The target is acylphosphatase: METRKLIVSGIVQGVGFRWSTQALANKMNIPGTVKNNPDGTVTIYLQGESSDIDHFIEKLPSASGFAHIENIEQESVPSVEKMHDFHVLY

The starting nanobody, numbered sequentially along its chain: QVQLVESGGALVQPGGSLRLSCAASGRTFSIESVRWYRQAPGKEREWVAYILLPGGRTLYEDSVKGRFTISRDDARNTVYLQMNSLKPEDTAVYYCAAVDERDGEEYDYWGQGTQVTVSS

The two are predicted to dock like this:
């Protein structure tokens, strides 16, 4: 069990990416959050087993037909509270 | 519904310039980005440029960087593609596109396209 933070760059805002990310997370049963950043990137938090998170990241570029990911920065962060579902944040 | 209409396509000589317009009407308040694509005969449609309307962040496909500029006119609900230093390989039908993001669904809207021909 870990919490992983992703910073996603590219054509990722205004193209339905947050909703596609939520749909993928719900399909894979991975709790977390997604939020658009002011600089045009997207922050995703995922909580779960490392292998499930790795699989999610592998599928993410194909989850949206309109987004184009240029880079995903990732880091493991402290898990403060257990998450139960996946939310789009504002 | 969102309607997108491209205009400005023309025949130009290599090295020339052209400005395309993408005029939006309808539910434009739900549109946060506009993308330009092009499709040459016998080729797949390819992405050219992107503008994120909040903040004005832009991205370009590598072969057009430094030659093409995407911009917007909020008062007219119009996005422009300024094309400089045109080359024969830029010959294509150019389309603008936008996504209407709704809960649980995404609707991709496309214009009818405008023909750009770069010919010596």
């Amino acid at each position: 069990m870990e919490t992983r933070k992703l910073i996603v760059s590219g054509i990722v805002q205004g193209v339905g990416f947050r909703w596609s990310t939520q749909a993928l997370a719900n399909k894979m049963n991975i709790p977390g959050t997604v939020k658009n950043n002011p600089d045009g990137t997207v922050t995703i938090y995922l909580q779960g087993e490392s292998s499930d998170i790795d699989h999610f990241i592998e599928k993410l570029p194909s989850a949206s037909g309109f987004a184009h990911i240029e880079n995903i920065e990732q880091e493991s962060v402290p898990s403060v509270e257990k998450m139960h579902d996946f939310h789009v944040l504002y | 519904q969102v309607q997108l209409v491209e205009s400005g396509g023309a025949l130009v000589q290599p090295g020339g310039s052209l400005r395309l317009s993408c005029a939006a009407s309808g539910r434009t308040f739900s549109i946060e980005s506009v993308r330009w694509y092009r499709q040459a005969p016998g080729k797949e449609r390819e992405w050219v440029a992107y503008i994120l309307l909040p903040g004005g962040r832009t991205l370009y496909e590598d072969s057009v960087k430094g030659r093409f500029t995407i911009s917007r006119d909020d008062a007219r609900n119009t996005v422009y593609l300024q094309m400089n230093s045109l080359k024969p390989e830029d010959t294509a039908v150019y389309y603008c596109a936008a996504v209407d993001e709704r809960d649980g669904e995404e609707y991709d809207y496309w214009g009818q396209g405008t023909q750009v021909t770069v010919s010596s």

All structures and binding effects described here are computed predictions, not measurements.

## Round 1: E106V

E106V on the binder raises predicted binding above that of the starting design. In CDR3, Glu106 lies against target Gly16 and hydrogen-bonds to target Ser20. Valine gives up that bond, keeps Gly16 and adds the target's Trp19 and Phe66, whose rings probably prefer a nonpolar neighbour. This variant becomes the running best.

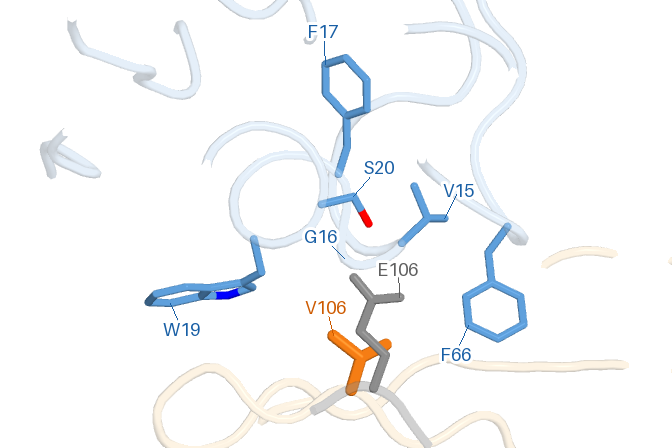
E106V, with the old side chain in gray, the new one in orange and target residues, including Gly16, Trp19, Ser20 and Phe66, in blue. Throughout, dashed lines are the polar contacts of just the one model drawn; the description keeps to bonds found in a majority of the models.

## Round 2: L52T+D108W

Predicted binding by the L52T+D108W variant falls far behind that of the running best. Leu52 in CDR2 normally rests on target Gln13, and Asp108 in CDR3 on target Phe66. The variant cannot be placed reliably on the target, so its contacts offer no explanation and neither substitution can be singled out.

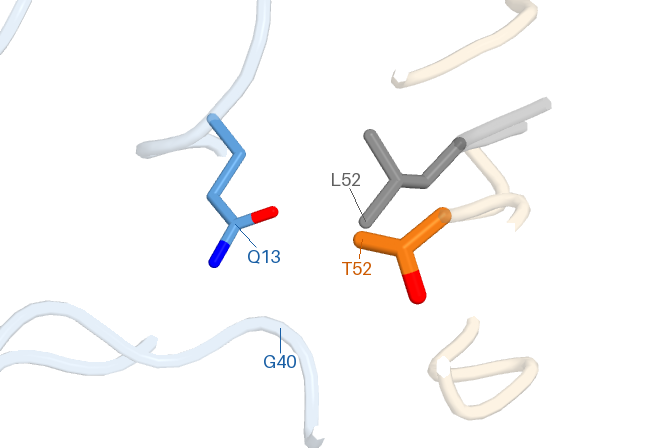
L52T beside target Gln13 and Gly40.

## Round 3: S33M+L52N

For S33M+L52N, computed affinity is far lower than for the running best. Ser33 in CDR1 hydrogen-bonds to the backbone of target Gly14, and methionine lacks its hydroxyl. Asparagine puts a polar group where binder Leu52 meets target Gln13. Either change could be costly, but the variant has no dependable bound structure to check.

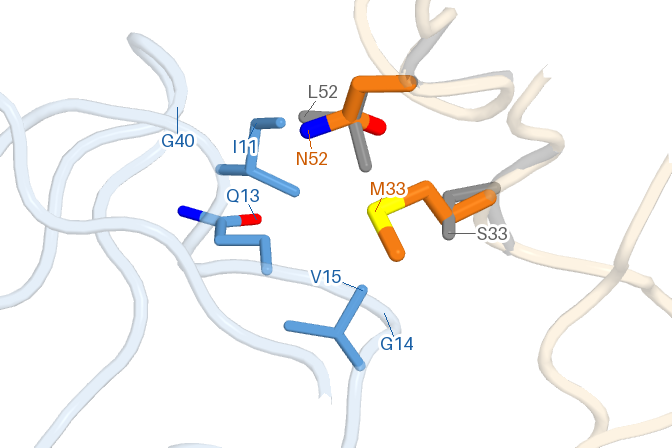
S33M+L52N laid onto the earlier design's pose, near target Ile11, Gln13 and Gly14.

## Round 4: G104W+V106Y

With G104W+V106Y, the result is a loss of predicted binding relative to the running best. In CDR3, Trp104 leans on target Trp19, which glycine only grazes. Binder Tyr106 keeps target Gly16 and Trp19 and restores the Ser20 hydrogen bond, but loses Phe66. The loop may accommodate this much bulk poorly, though the two effects cannot be separated.

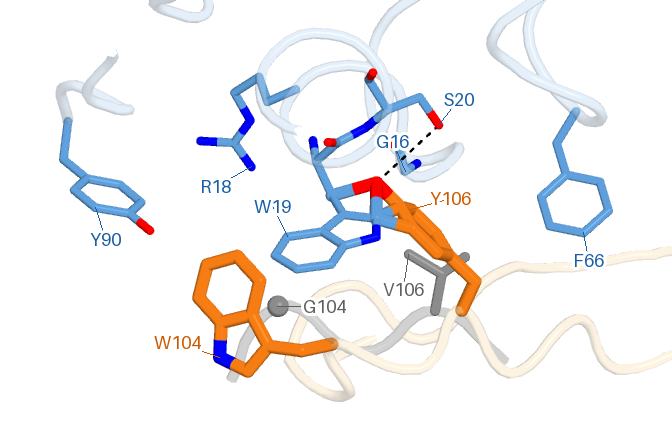
G104W+V106Y among target Gly16, Trp19, Ser20 and Phe66.

## Round 5: R35F+D108E

The binder carrying R35F+D108E is predicted to outperform the running best by a wide margin. Arg35 in CDR1 hardly reaches target Val15 and Phe66, whereas phenylalanine settles against both and against Ile11. Binder Glu108 meets target Phe66 as aspartate does. Elsewhere, binder Glu32, Tyr37 and Trp47 pick up target Gly14, Phe66 and His68 respectively, while binder Val106 leaves Phe66.

Replacing a charge with an aromatic ring on this hydrophobic patch is a plausible source of the gain, although this round does not isolate it. Both substitutions are carried forward.

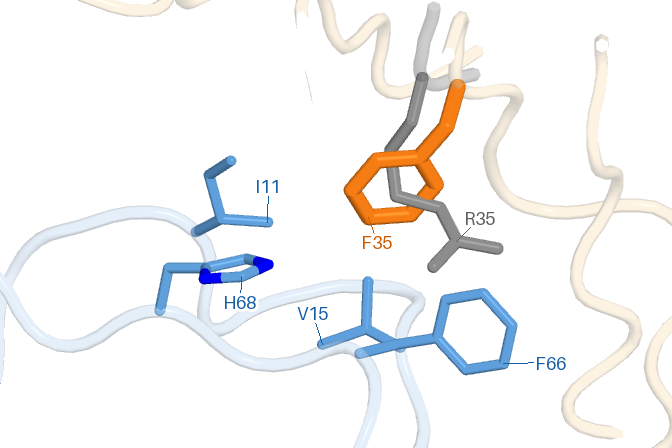
R35F with target Ile11, Val15, Phe66 and His68.

## Round 6: F35M

Swapping in F35M is expected to leave the binder weaker than the running best. Methionine keeps target Val15 and Phe66 but loses Ile11, and new contacts from CDR3 do not make up the difference. Hydrophobicity alone seems insufficient here, as a flat ring probably spans the patch better than a flexible chain.

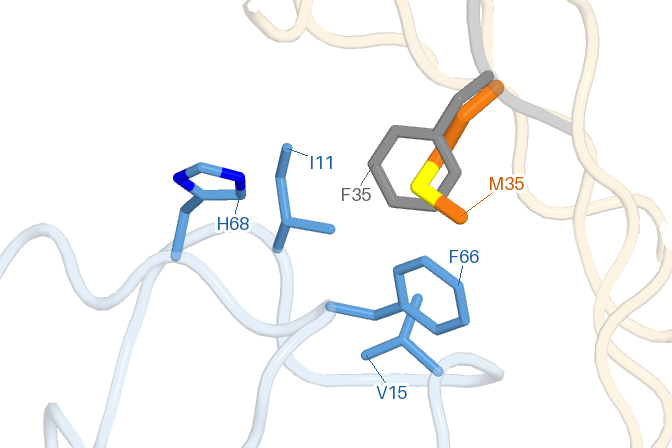
F35M with target Ile11, Val15, Phe66 and His68.

## Round 7: G104D

G104D on the binder leaves predicted binding about level with the running best. Aspartate makes fuller contact with target Trp19 than glycine does, and the backbone of binder Asp103 gains a hydrogen bond to the same helix residue. These additions bring no clear benefit, and Gly104 stays.

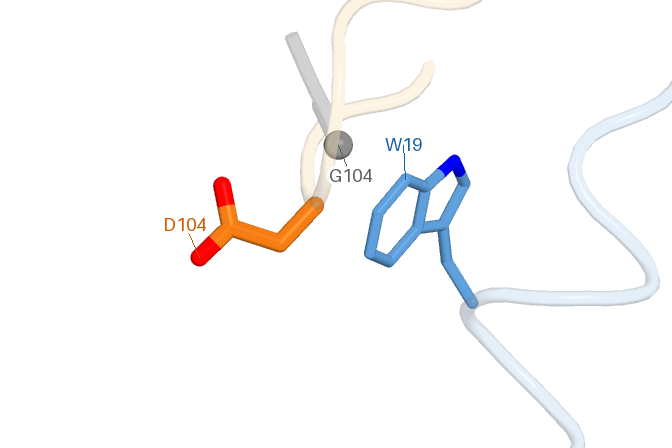
G104D beside target Trp19.

## Round 8: E101R

Modelled binding by the E101R variant trails that of the running best. Glu101 in CDR3 nestles against target Gly14, Gly16 and Trp19, hydrogen-bonds to the Gly16 backbone and forms a salt bridge with Arg18. Arginine retains only a glancing contact with Arg18. A long, positive side chain probably suits neither that like charge nor the backbone where the target's loop enters the helix.

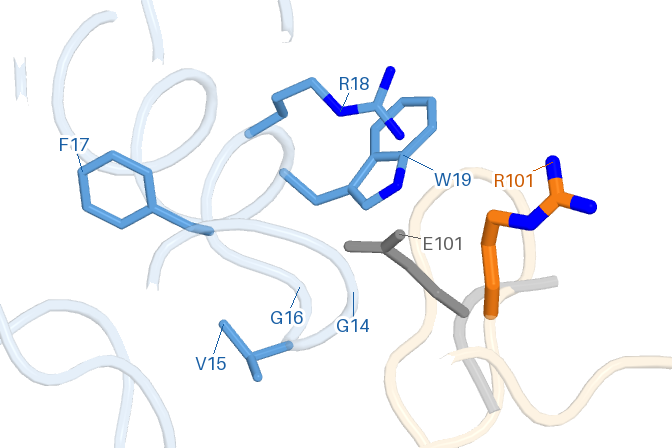
E101R with the target stretch from Gly14 to Trp19.

## Round 9: S33R+R57H

For S33R+R57H, predicted affinity is lower than for the running best. Binder Arg33 lies against target Gly14 but bonds to the backbone of Gln13 instead, while binder Tyr50 loses its own bond there. In CDR2, histidine gives up Arg57's hydrogen bond to the target's Gly10 backbone and its contact with Gly40. Binder Glu32 and Phe35 also lose target Gly14 and Val15 respectively. Crowding at position 33, lost reach at 57, or both could be responsible.

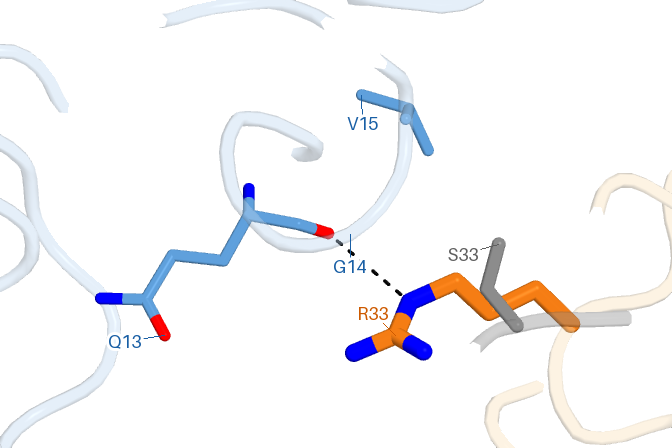
S33R beside target Gln13, Gly14 and Val15.

## Round 10: F35W

With F35W, the result is a large loss of predicted binding relative to the running best. Tryptophan touches target Ile11, Val15 and Phe66 just as phenylalanine does, and adds His68, so the contacts alone do not explain the drop. The larger ring may be too bulky to sit comfortably.

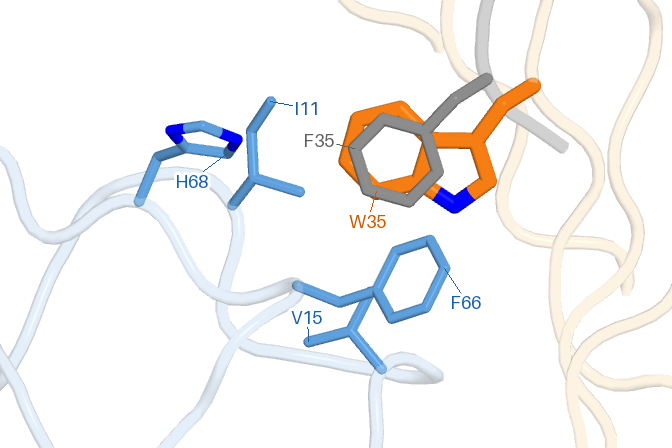
F35W with target Ile11, Val15, Phe66 and His68.

## Round 11: F35R+R57F

The binder carrying F35R+R57F is predicted to fall far short of the running best. Binder Arg35 keeps target Val15 and bonds to the Phe66 backbone, but no longer covers Ile11 or Phe66. The framework's Tyr37 and Trp47 lose target Phe66 and His68 respectively. Binder Phe57 only brushes the target and lacks arginine's bond to Gly10. Both substitutions remove interactions, so both may contribute.

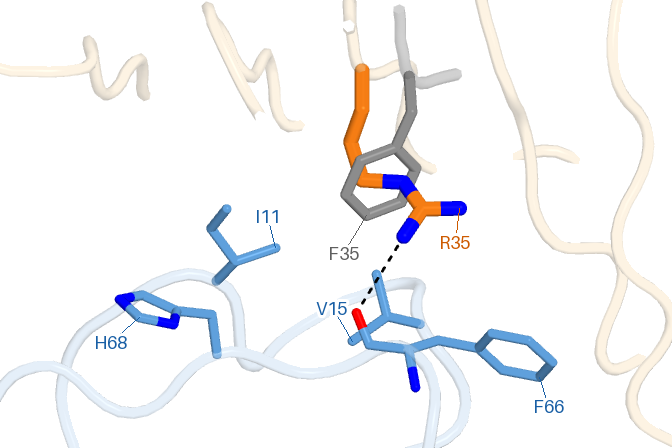
F35R with target Ile11, Val15, Phe66 and His68.

## Round 12: I31V+F35R

Swapping in I31V+F35R is expected to make the binder much weaker than the running best. Neither isoleucine nor valine at CDR1 position 31 holds a lasting target contact. Binder Arg35 trades the whole hydrophobic patch for a bond to the target's Phe66 backbone, and framework Tyr37, Trp47 and Trp110 each lose contact with Phe66 or His68. Arginine is the likelier cause, although an indirect effect of I31V remains possible.

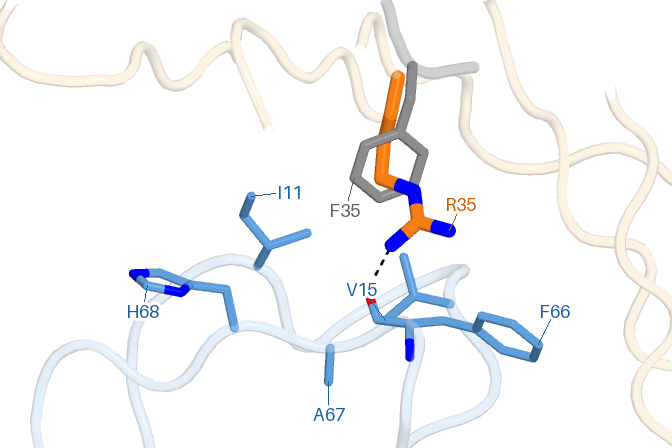
F35R with target Ile11, Val15, Phe66, Ala67 and His68.

## Round 13: Y50N+L52G

Y50N+L52G on the binder sends predicted binding far below the running best. In CDR2, Tyr50 covers target Ile11 and hydrogen-bonds to the backbone of Gln13, the residue on which binder Leu52 rests. Shrinking both side chains probably removes support for this target loop, but the variant's placement is too uncertain to assign new contacts.

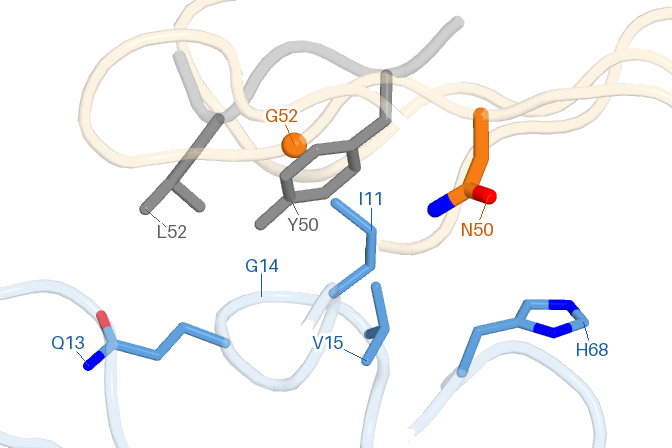
Y50N+L52G near target Ile11, Gln13, Gly14 and Val15.

## Round 14: A97V+E101T

Computed binding by the A97V+E101T variant resembles that of the running best. In CDR3, Val97 meets target Phe66, which alanine scarcely reaches. Binder Thr101 sits against target Val15 and Gly16 without glutamate's backbone bond or salt bridge, and binder Val99 and Trp110 lose target Val15 and Phe66 respectively. A gain may offset a loss, or both substitutions may be nearly neutral. Neither is kept.

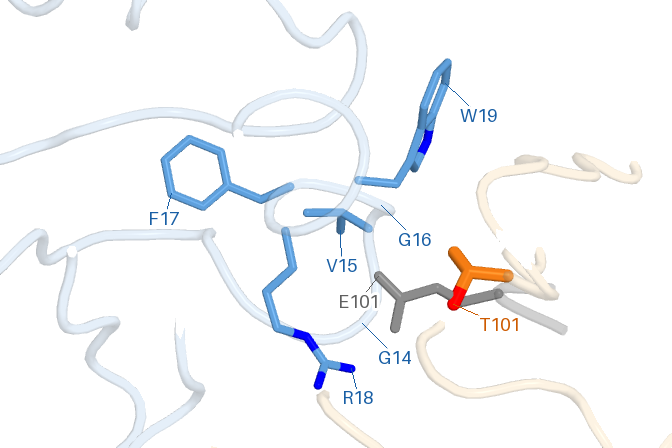
E101T with the target stretch from Gly14 to Trp19.

## Round 15: L59F+E108Y

For L59F+E108Y, predicted affinity is similar to that of the running best. Phe59 in CDR2 keeps leucine's contacts with target Gly10 and Ile11 and extends to Glu70. Binder Tyr108 stays on target Phe66 and adds a hydrogen bond to the Val15 backbone. The rings appear to be tolerated together, but the extra contacts yield no clear gain and the running best stands.

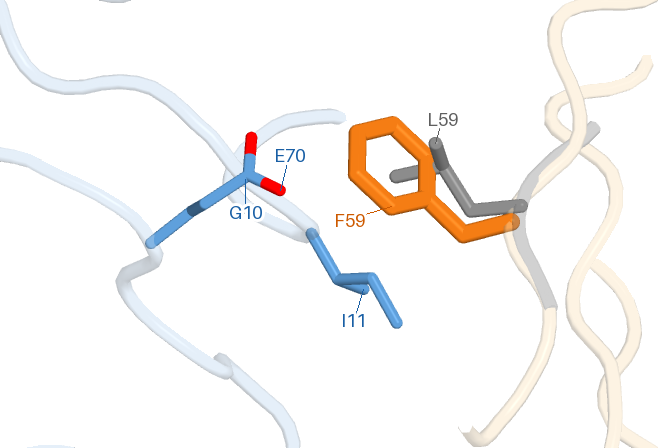
L59F beside target Gly10, Ile11 and Glu70.

## Round 16: F35R+G55L

With F35R+G55L, the result is a large loss of modelled binding relative to the running best. Binder Arg35 again exchanges hydrophobic contact for a bond to the target's Phe66 backbone, and binder Glu32, Tyr37 and Trp47 lose the contacts gained in round 5. Leu55 in CDR2 merely skims target Gln13 and Asn37 through Gly40, where glycine has no stable contact. The resemblance to rounds 11 and 12 points to the arginine.

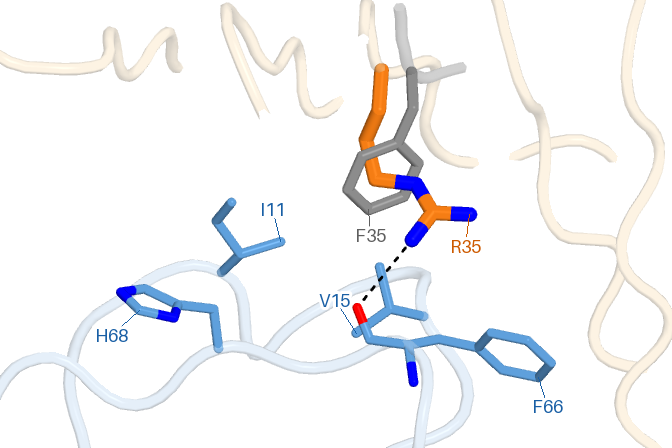
F35R with target Ile11, Val15, Phe66 and His68.

## Round 17: F35W+E108F

The binder carrying F35W+E108F is predicted to bind far more weakly than the running best. Binder Trp35 again adds target His68, and binder Phe108 keeps the contact with target Phe66. Binder Arg57 and Val99 lose target Gly40 and Phe66 respectively. F35W alone produces a large drop in round 10, so it could account for this one, leaving the effect of E108F unresolved.

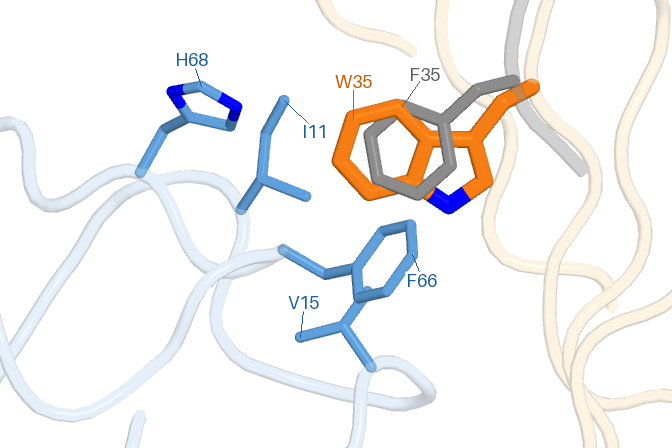
F35W with target Ile11, Val15, Phe66 and His68.

## Round 18: E32D+D103I

Swapping in E32D+D103I is expected to make the binder stronger than the running best. In CDR1, Asp32 keeps glutamate's contact with target Gly14. In CDR3, Asp103 has no lasting target contact, while isoleucine lightly touches target Trp19 and Tyr90, and the backbone of binder Arg102 gains a hydrogen bond to Trp19. The loop may sit better, but these modest changes do not establish which substitution helps. Both are carried forward.

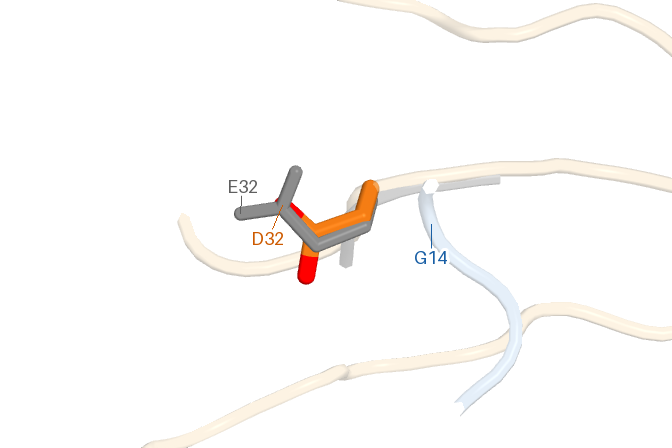
E32D beside target Gly14.

## Round 19: Y50H+G104L

Y50H+G104L on the binder brings predicted binding sharply down from the running best. Binder His50 still touches target Ile11 but lacks tyrosine's bond to the Gln13 backbone. Binder Leu104 loses even glycine's faint contact with target Trp19, and binder Arg57 shifts its backbone partner from target Gly10 to Asp39. Histidine may be too short to reach Gln13, and leucine may disturb CDR3. Neither is kept.

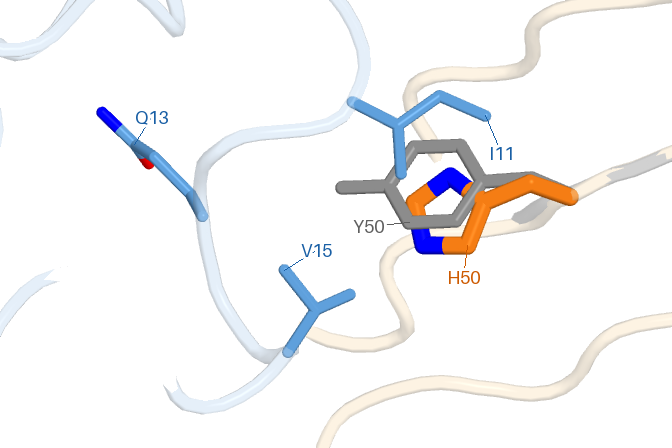
Y50H with target Ile11, Gln13 and Val15.

## The resulting design

The overall best is the round 18 design, E32D+R35F+D103I+E106V+D108E relative to the start. It is predicted to bind far better than the starting nanobody, and its interface is modelled with confidence.

Its sequence: QVQLVESGGALVQPGGSLRLSCAASGRTFSIDSVFWYRQAPGKEREWVAYILLPGGRTLYEDSVKGRFTISRDDARNTVYLQMNSLKPEDTAVYYCAAVDERIGEVYEYWGQGTQVTVSS

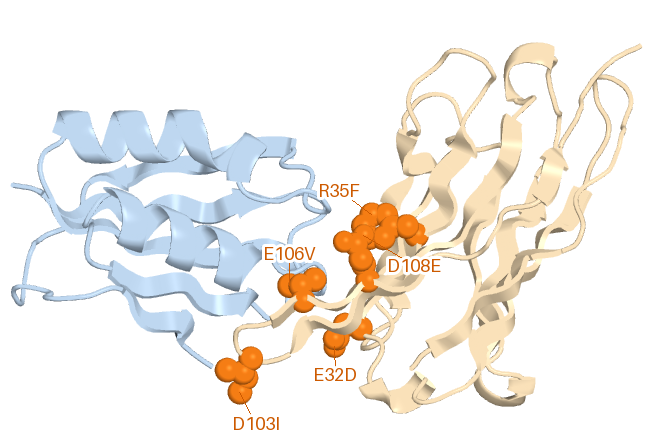
The whole final complex, with the target in pale blue, the binder in pale orange and the side chains that differ from the start as orange spheres.

## What the target wants

The predictions favor a closely fitted nonpolar cover for target Ile11, Val15 and Phe66. Phenylalanine is the best residue tried at binder position 35, with Tyr37, Trp47, Val99, Glu108 and Trp110 sharing the patch. Methionine there is computed to be weaker, and every variant that introduces tryptophan or restores arginine is much weaker.

Along the target loop from Gly10 to Gly14, the favored designs keep hydrogen bonds to the backbone from binder Ser33, Tyr50 and Arg57, with nonpolar support from Leu52 and Leu59. Every variant altering position 33, 50, 52 or 57 loses predicted binding, though each carries two substitutions.

Near the target helix, the predictions favor valine over glutamate at binder position 106 and glutamate over arginine at 101, opposite target Arg18. Threonine at 101 is tolerated alongside A97V, so the salt bridge may be dispensable. Binder Asp32 and Ile103 are supported only as a pair. Avoid adding bulk simply to gain contacts: G104D and L59F+E108Y both touch more of the target without a clear improvement in predicted binding.